# Swaps in a minibinder against a Bacteroides KOW domain-containing protein

The target is a KOW domain-containing protein from unclassified Bacteroides, or possibly one domain of it.

Target sequence: MDIKVNGKELHELTKEELFEANNEIKLAFEELKQKNMQRYNVGDRIRLVKGSEPSEGIIESIGSRTIVVNVSDNKMIVSPRMIEKIN

Starting binder: SRFKFDRKKLERVAREFGKKYGKEIKVKMDDEKGELLLRIKDPKGKRAIYLLLDFSDPEGEEPERVVEELFESEDEDILFAAKVGRKFLKAVQ

All structures and binding outcomes here are computed predictions, not measurements.

## Step 1: Leu70Met

Leu70Met, in the binder's second helix, leaves predicted binding unchanged. Both side chains rest against target Ile77, so this spot seems to accept either hydrophobic shape. The starting design stays as the parent, the best design so far.

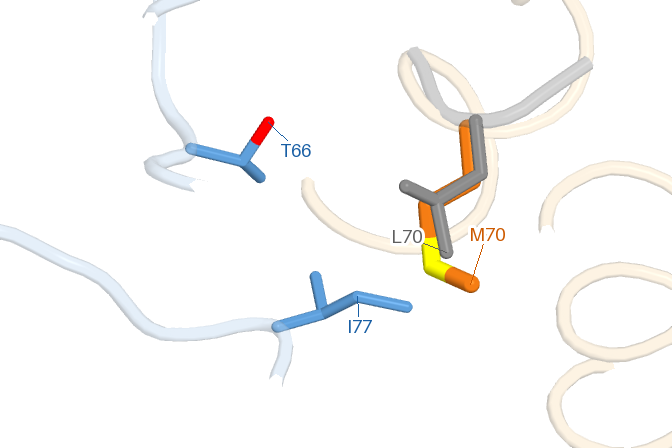
Leu70Met beside target Thr66 and Ile77, with the old side chain gray, the new one orange and target residues blue. The close-ups each come from a single predicted structure, whose polar contacts are dashed; some don't hold up in repeat predictions, and the text doesn't count them.

## Step 2: Lys46Glu and Ile78Thr

Together, Lys46Glu and Ile78Thr are predicted to be neutral. Binder loop position 46 only grazes target Asn74 with either charge. In the third helix, the smaller, polar threonine trades packing against target Ile77 for glancing contact with it and Lys75, at no evident cost. Neither swap is kept.

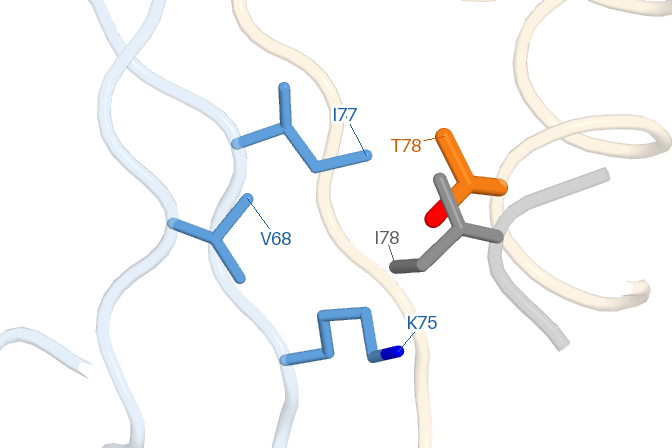
Ile78Thr with target Val68, Lys75 and Ile77.

## Step 3: Glu35His and Ser56Tyr

Predicted binding holds steady with Glu35His and Ser56Tyr, and the parent stays. On the second strand, binder Glu35 forms a salt bridge with target Lys50, whereas histidine simply lies against it, suggesting the charge pair is dispensable. Binder loop position 56 makes no lasting target contact in either form.

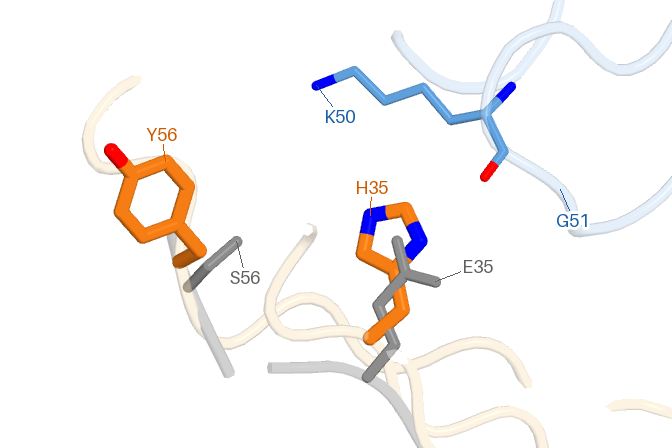
Glu35His and Ser56Tyr with target Lys50 and Gly51.

## Step 4: Asp54Asn and Val66Thr

Asp54Asn with Val66Thr is expected neither to help nor to hurt. On the third strand, the uncharged asparagine gives up a salt bridge to target Arg81 and only brushes it. In the second helix, threonine, similar in shape to valine, still meets target Thr66. The pair is dropped.

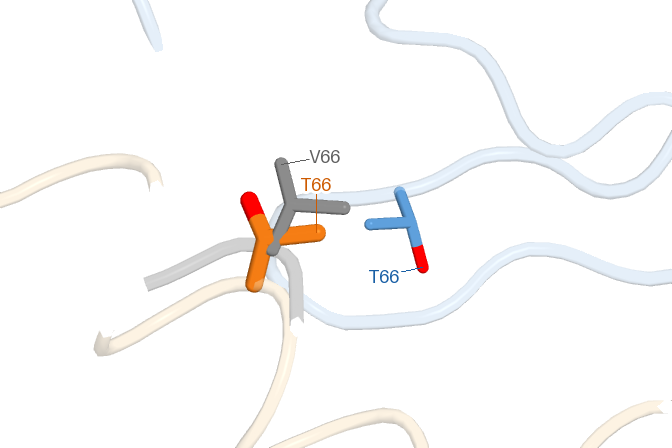
Binder Val66Thr beside target Thr66.

## Step 5: Leu37Trp, Arg47Lys and Glu69Ile

The combination of Leu37Trp, Arg47Lys and Glu69Ile is predicted to diminish binding and is discarded. The variant cannot be placed reliably, so only the parent's contacts offer clues. Binder Leu37, on the second strand, has no stable target contact, and loop residue Arg47 leans on target Asp73. Binder Glu69, in the second helix, hydrogen-bonds to the backbone of target Ser64, Arg65 and Thr66. An isoleucine side chain cannot do this, a plausible cause, though the other swaps may contribute.

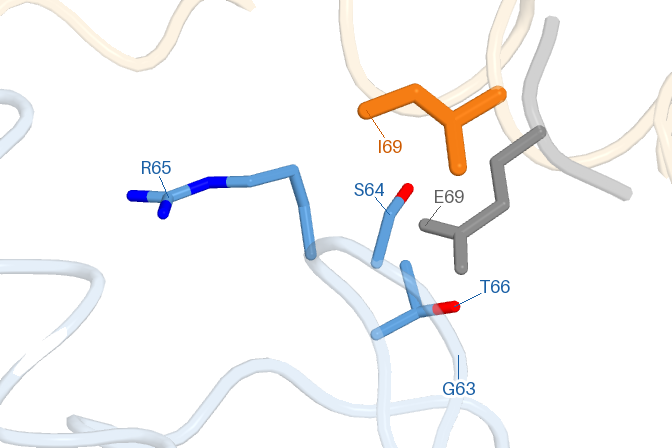
Glu69Ile with target Gly63, Ser64, Arg65 and Thr66.

## Step 6: Arg65Trp

With Arg65Trp, the binder is predicted to bind far more weakly, so the parent stands. Its second-helix arginine lies against the target's own Arg65 despite their like charges. Tryptophan would remove that repulsion, yet no dependable binding arrangement emerges. The rigid ring may not fit where a flexible chain does.

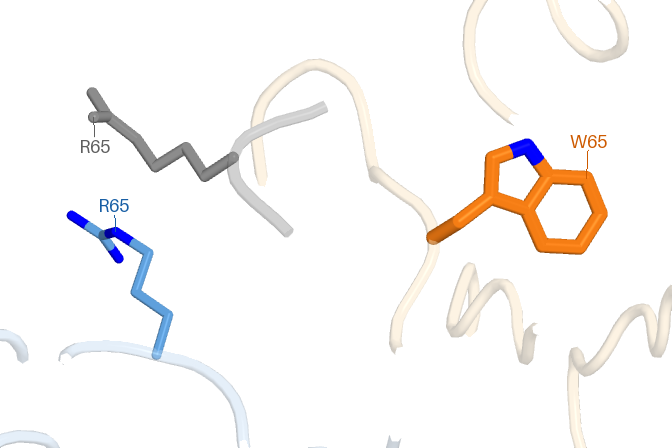
Binder Arg65Trp, overlaid on the parent's pose, beside target Arg65.

## Step 7: Leu52Lys

Leu52Lys makes no appreciable difference to predicted binding and is not kept. This third-strand position touches target Met82 before and after, perhaps because lysine's hydrocarbon stem can stand in for leucine. Elsewhere, binder Glu61 comes near the like-charged target Glu30.

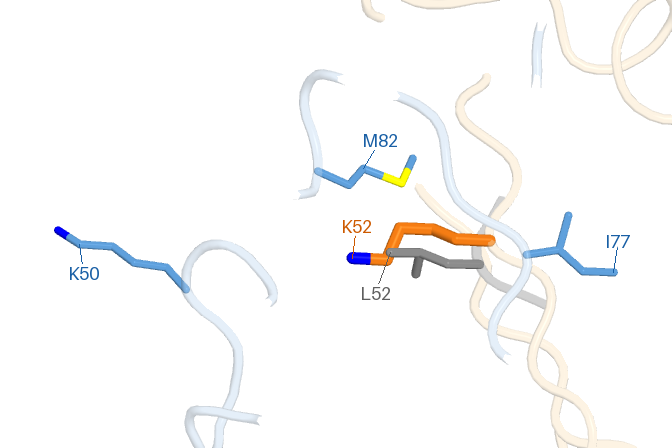
Leu52Lys with target Lys50, Ile77 and Met82.

## Step 8: Lys46Arg and Leu51Met

Lys46Arg plus Leu51Met is predicted to be neutral. The loop arginine replaces a faint touch on target Asn74 with a salt bridge to target Asp73, while methionine preserves the third strand's contact with target Ile77. The added charge pair brings no evident gain, and the parent is retained.

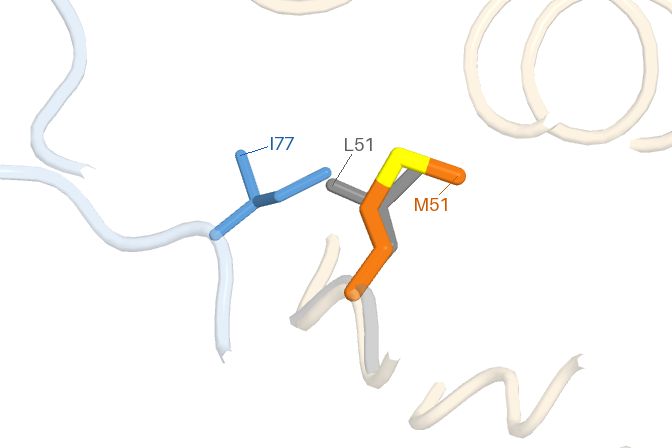
Leu51Met beside target Ile77.

## Step 9: Glu61Pro

Glu61Pro is predicted to boost binding. The glutamate, at the start of the second helix, has no persistent target contact, whereas proline nestles against target Arg65 and Ser79. Proline often suits a helix's first turn, so it may steady the backbone while adding packing. Binder Glu59 also gains a salt bridge to target Arg81, and binder Leu52 reaches target Lys50, although binder Glu69 loses its bond to the backbone of target Thr66. This variant becomes the parent.

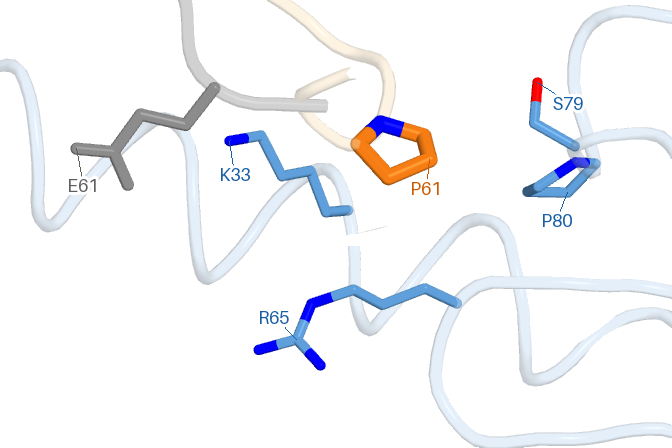
Glu61Pro with target Lys33, Arg65, Ser79 and Pro80, the old binder overlaid on the new pose.

## Step 10: Tyr50Phe

After Tyr50Phe, predicted binding is unchanged. Either ring lies on target Asn74 and Met76, and the third strand's backbone still pairs with target Lys75 and Ile77. Binder Glu69 regains its bond to the backbone of target Thr66, while binder Leu70 loses touch with that residue. The hydroxyl appears dispensable in this parent, but the swap is not carried forward.

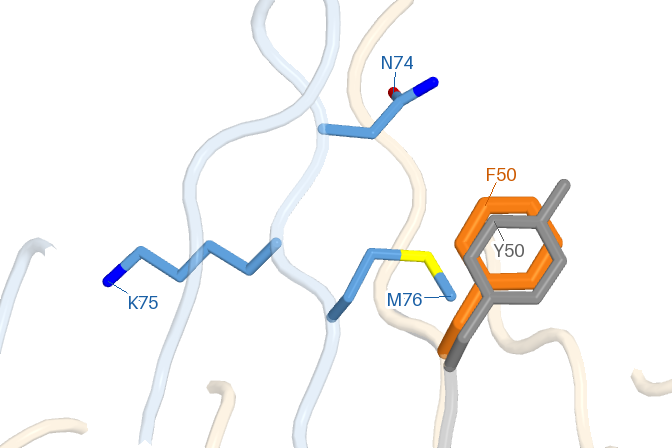
Tyr50Phe with target Asn74, Lys75 and Met76.

## Step 11: Ile49Thr and Val66Met

Predicted binding is improved by Ile49Thr with Val66Met, and both join the parent. On the third strand, threonine keeps isoleucine's contacts with target Lys75 and Ile77. In the second helix, valine reaches only target Thr66, while the longer methionine extends to Val78 and Ser79 as well. That broader packing may explain the gain, though neither swap is tested alone. Binder Asp77 also gains a salt bridge to target Lys75, and binder Glu69 again bonds to the backbone of target Thr66.

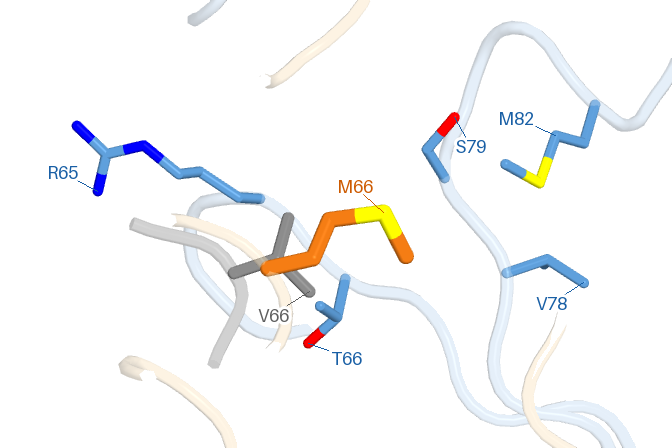
Val66Met with target Arg65, Thr66, Val78, Ser79 and Met82.

## Step 12: Leu52Tyr, Glu69Phe and Leu70Lys

Leu52Tyr, Glu69Phe and Leu70Lys together are predicted to be strongly deleterious, and none is kept. The binder shifts on the target. Its Tyr52 retains contact with target Met82 and backbone pairing with Ile77, but exchanges target Lys50 for Gly51, Met76 and Val78. Binder Phe69 and Lys70 both disengage, forfeiting the hydrogen bonds to the target's Ser64 to Thr66 loop and the packing on its Thr66 and Ile77. Losing this helix anchor is a likely cause.

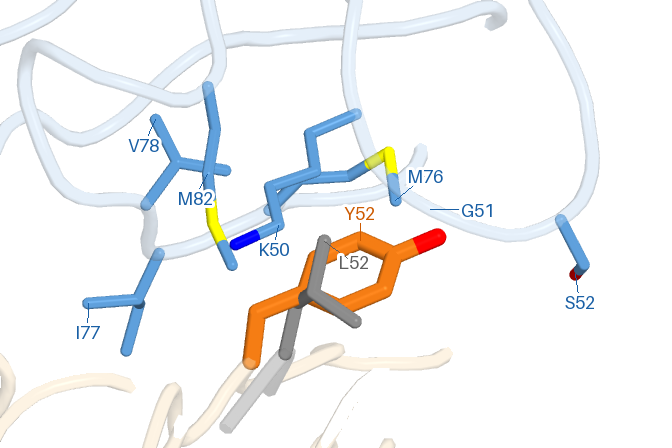
Leu52Tyr with target residues including Lys50, Gly51, Met76, Val78 and Met82.

## Step 13: Glu59Asn, Gly60Ser and Asp75Asn

The loop swaps Glu59Asn, Gly60Ser and Asp75Asn are expected to help, and all pass into the parent. Their own contacts do not explain why: binder positions 59 and 60 leave target Arg81, giving up a salt bridge, and position 75 goes from bridging target Lys75 to skimming it. Binder Asp57 also loses its bridges to target Lys50 and Arg81. The benefit may be indirect, as binder Asp54 now pairs with target Arg81, binder Glu62 hydrogen-bonds to target Ser79, and binder Leu52 meets target Val78.

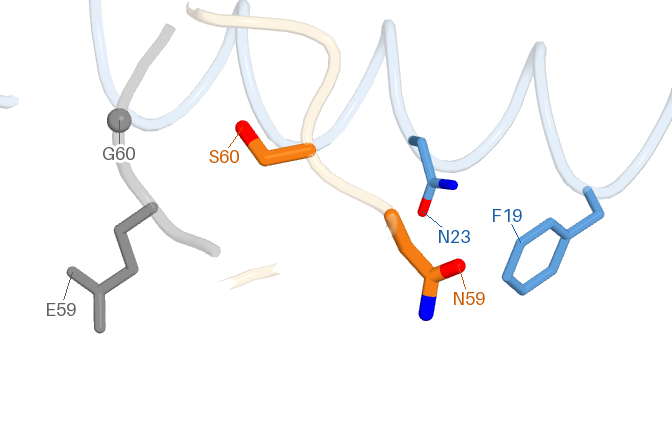
Glu59Asn and Gly60Ser with target Phe19 and Asn23, the old binder overlaid on the new pose.

## Step 14: Asp54Glu, Leu70Glu and Asn75Lys

Predicted binding is sharply reduced by Asp54Glu, Leu70Glu and Asn75Lys, so the parent stays. The variant's placement is uncertain. Judging from the parent, binder Glu70 would press a charge against hydrophobic target Ile77, the new lysine could repel target Lys75, and the longer acid at position 54 might fit target Arg81 less well. These effects cannot be separated.

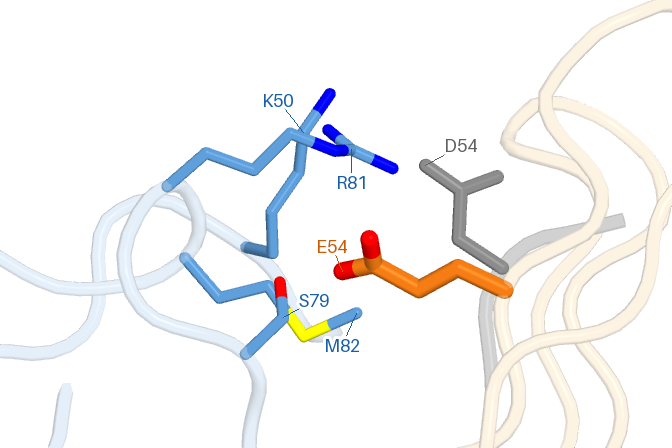
Asp54Glu, overlaid on the parent's pose, with target Lys50, Ser79, Arg81 and Met82.

## Step 15: Glu69Arg and Asn75Trp

Glu69Arg with Asn75Trp is expected to hurt greatly and is set aside. No trustworthy complex results. In the parent, binder Glu69 bonds to both backbone and side chains in the target's Ser64 to Thr66 loop. Arginine, a positive hydrogen-bond donor, probably cannot replace an acceptor there, especially beside target Arg65. The bulky tryptophan, at a position that only skims target Lys75, may also contribute.

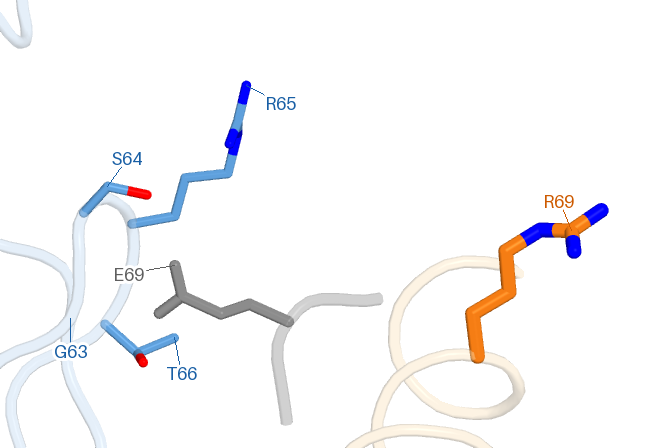
Glu69Arg, overlaid on the parent's pose, with target Gly63, Ser64, Arg65 and Thr66.

## Step 16: Tyr50Phe

On this parent, Tyr50Phe is predicted to diminish binding greatly, unlike in step 10. The ring still covers target Asn74 and Met76, and the backbone pairing survives. Binder Lys33 loses a hydrogen bond to the backbone of target Gly51, and binder Leu52 parts from target Lys50, but these changes do not clearly explain so large a drop. Tyrosine stays.

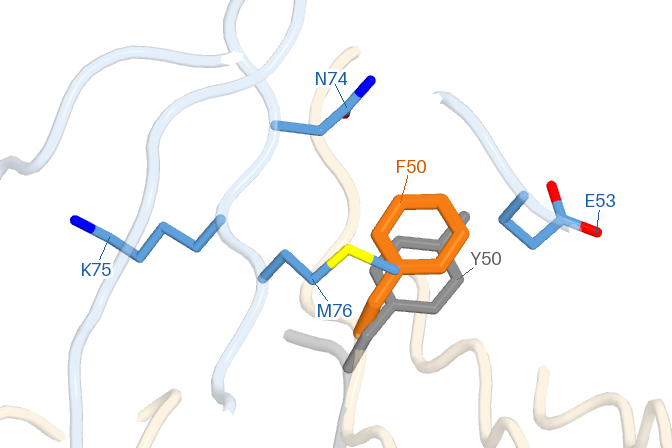
Tyr50Phe with target Glu53, Asn74, Lys75 and Met76.

## The final design

The best design comes from step 13 and is predicted to bind far more tightly than the start. It carries Ile49Thr, Glu59Asn, Gly60Ser, Glu61Pro, Val66Met and Asp75Asn.

Final binder: SRFKFDRKKLERVAREFGKKYGKEIKVKMDDEKGELLLRIKDPKGKRATYLLLDFSDPNSPEPERMVEELFESENEDILFAAKVGRKFLKAVQ

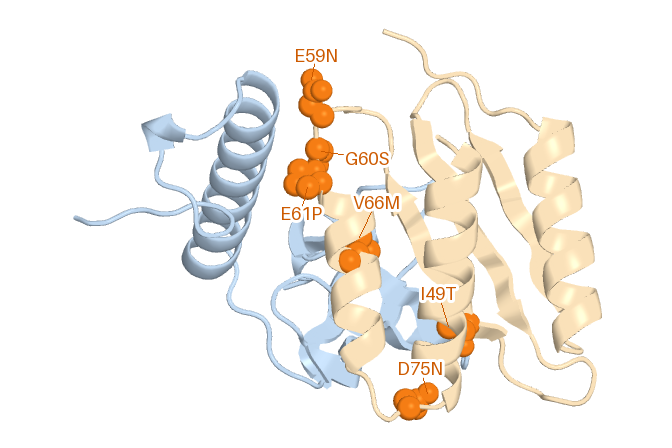
The final complex, with the target pale blue, the binder pale orange and side chains that differ from the start as orange spheres.

## What this target wants

The predictions favor a binder strand, positions 48 to 52, whose backbone pairs with target Lys75 and Ile77. Binder Tyr50 covers target Asn74 and Met76 and is safer than phenylalanine, whose effect depends on the surrounding sequence. Leucine suits binder positions 51 and 52, although methionine and lysine, respectively, are tolerated in the starting design.

On the binder's second helix, they favor proline at 61, arginine over tryptophan at 65, and a hydrophobic leucine or methionine at 70 against target Ile77. Methionine at 66, introduced alongside Thr49, reaches target Val78 and Ser79. Glutamate at 69 grips the target's Ser64 to Thr66 loop, and every variant replacing it is predicted to bind more weakly, though each also carries other swaps.

Binder Asp54 and Glu62 complement target Arg81, but individual salt bridges often come and go with little predicted effect. The changes to avoid are removing Glu69, placing tryptophan at 65, stripping the hydroxyl from Tyr50 in the final design and, probably, putting either charge at 70.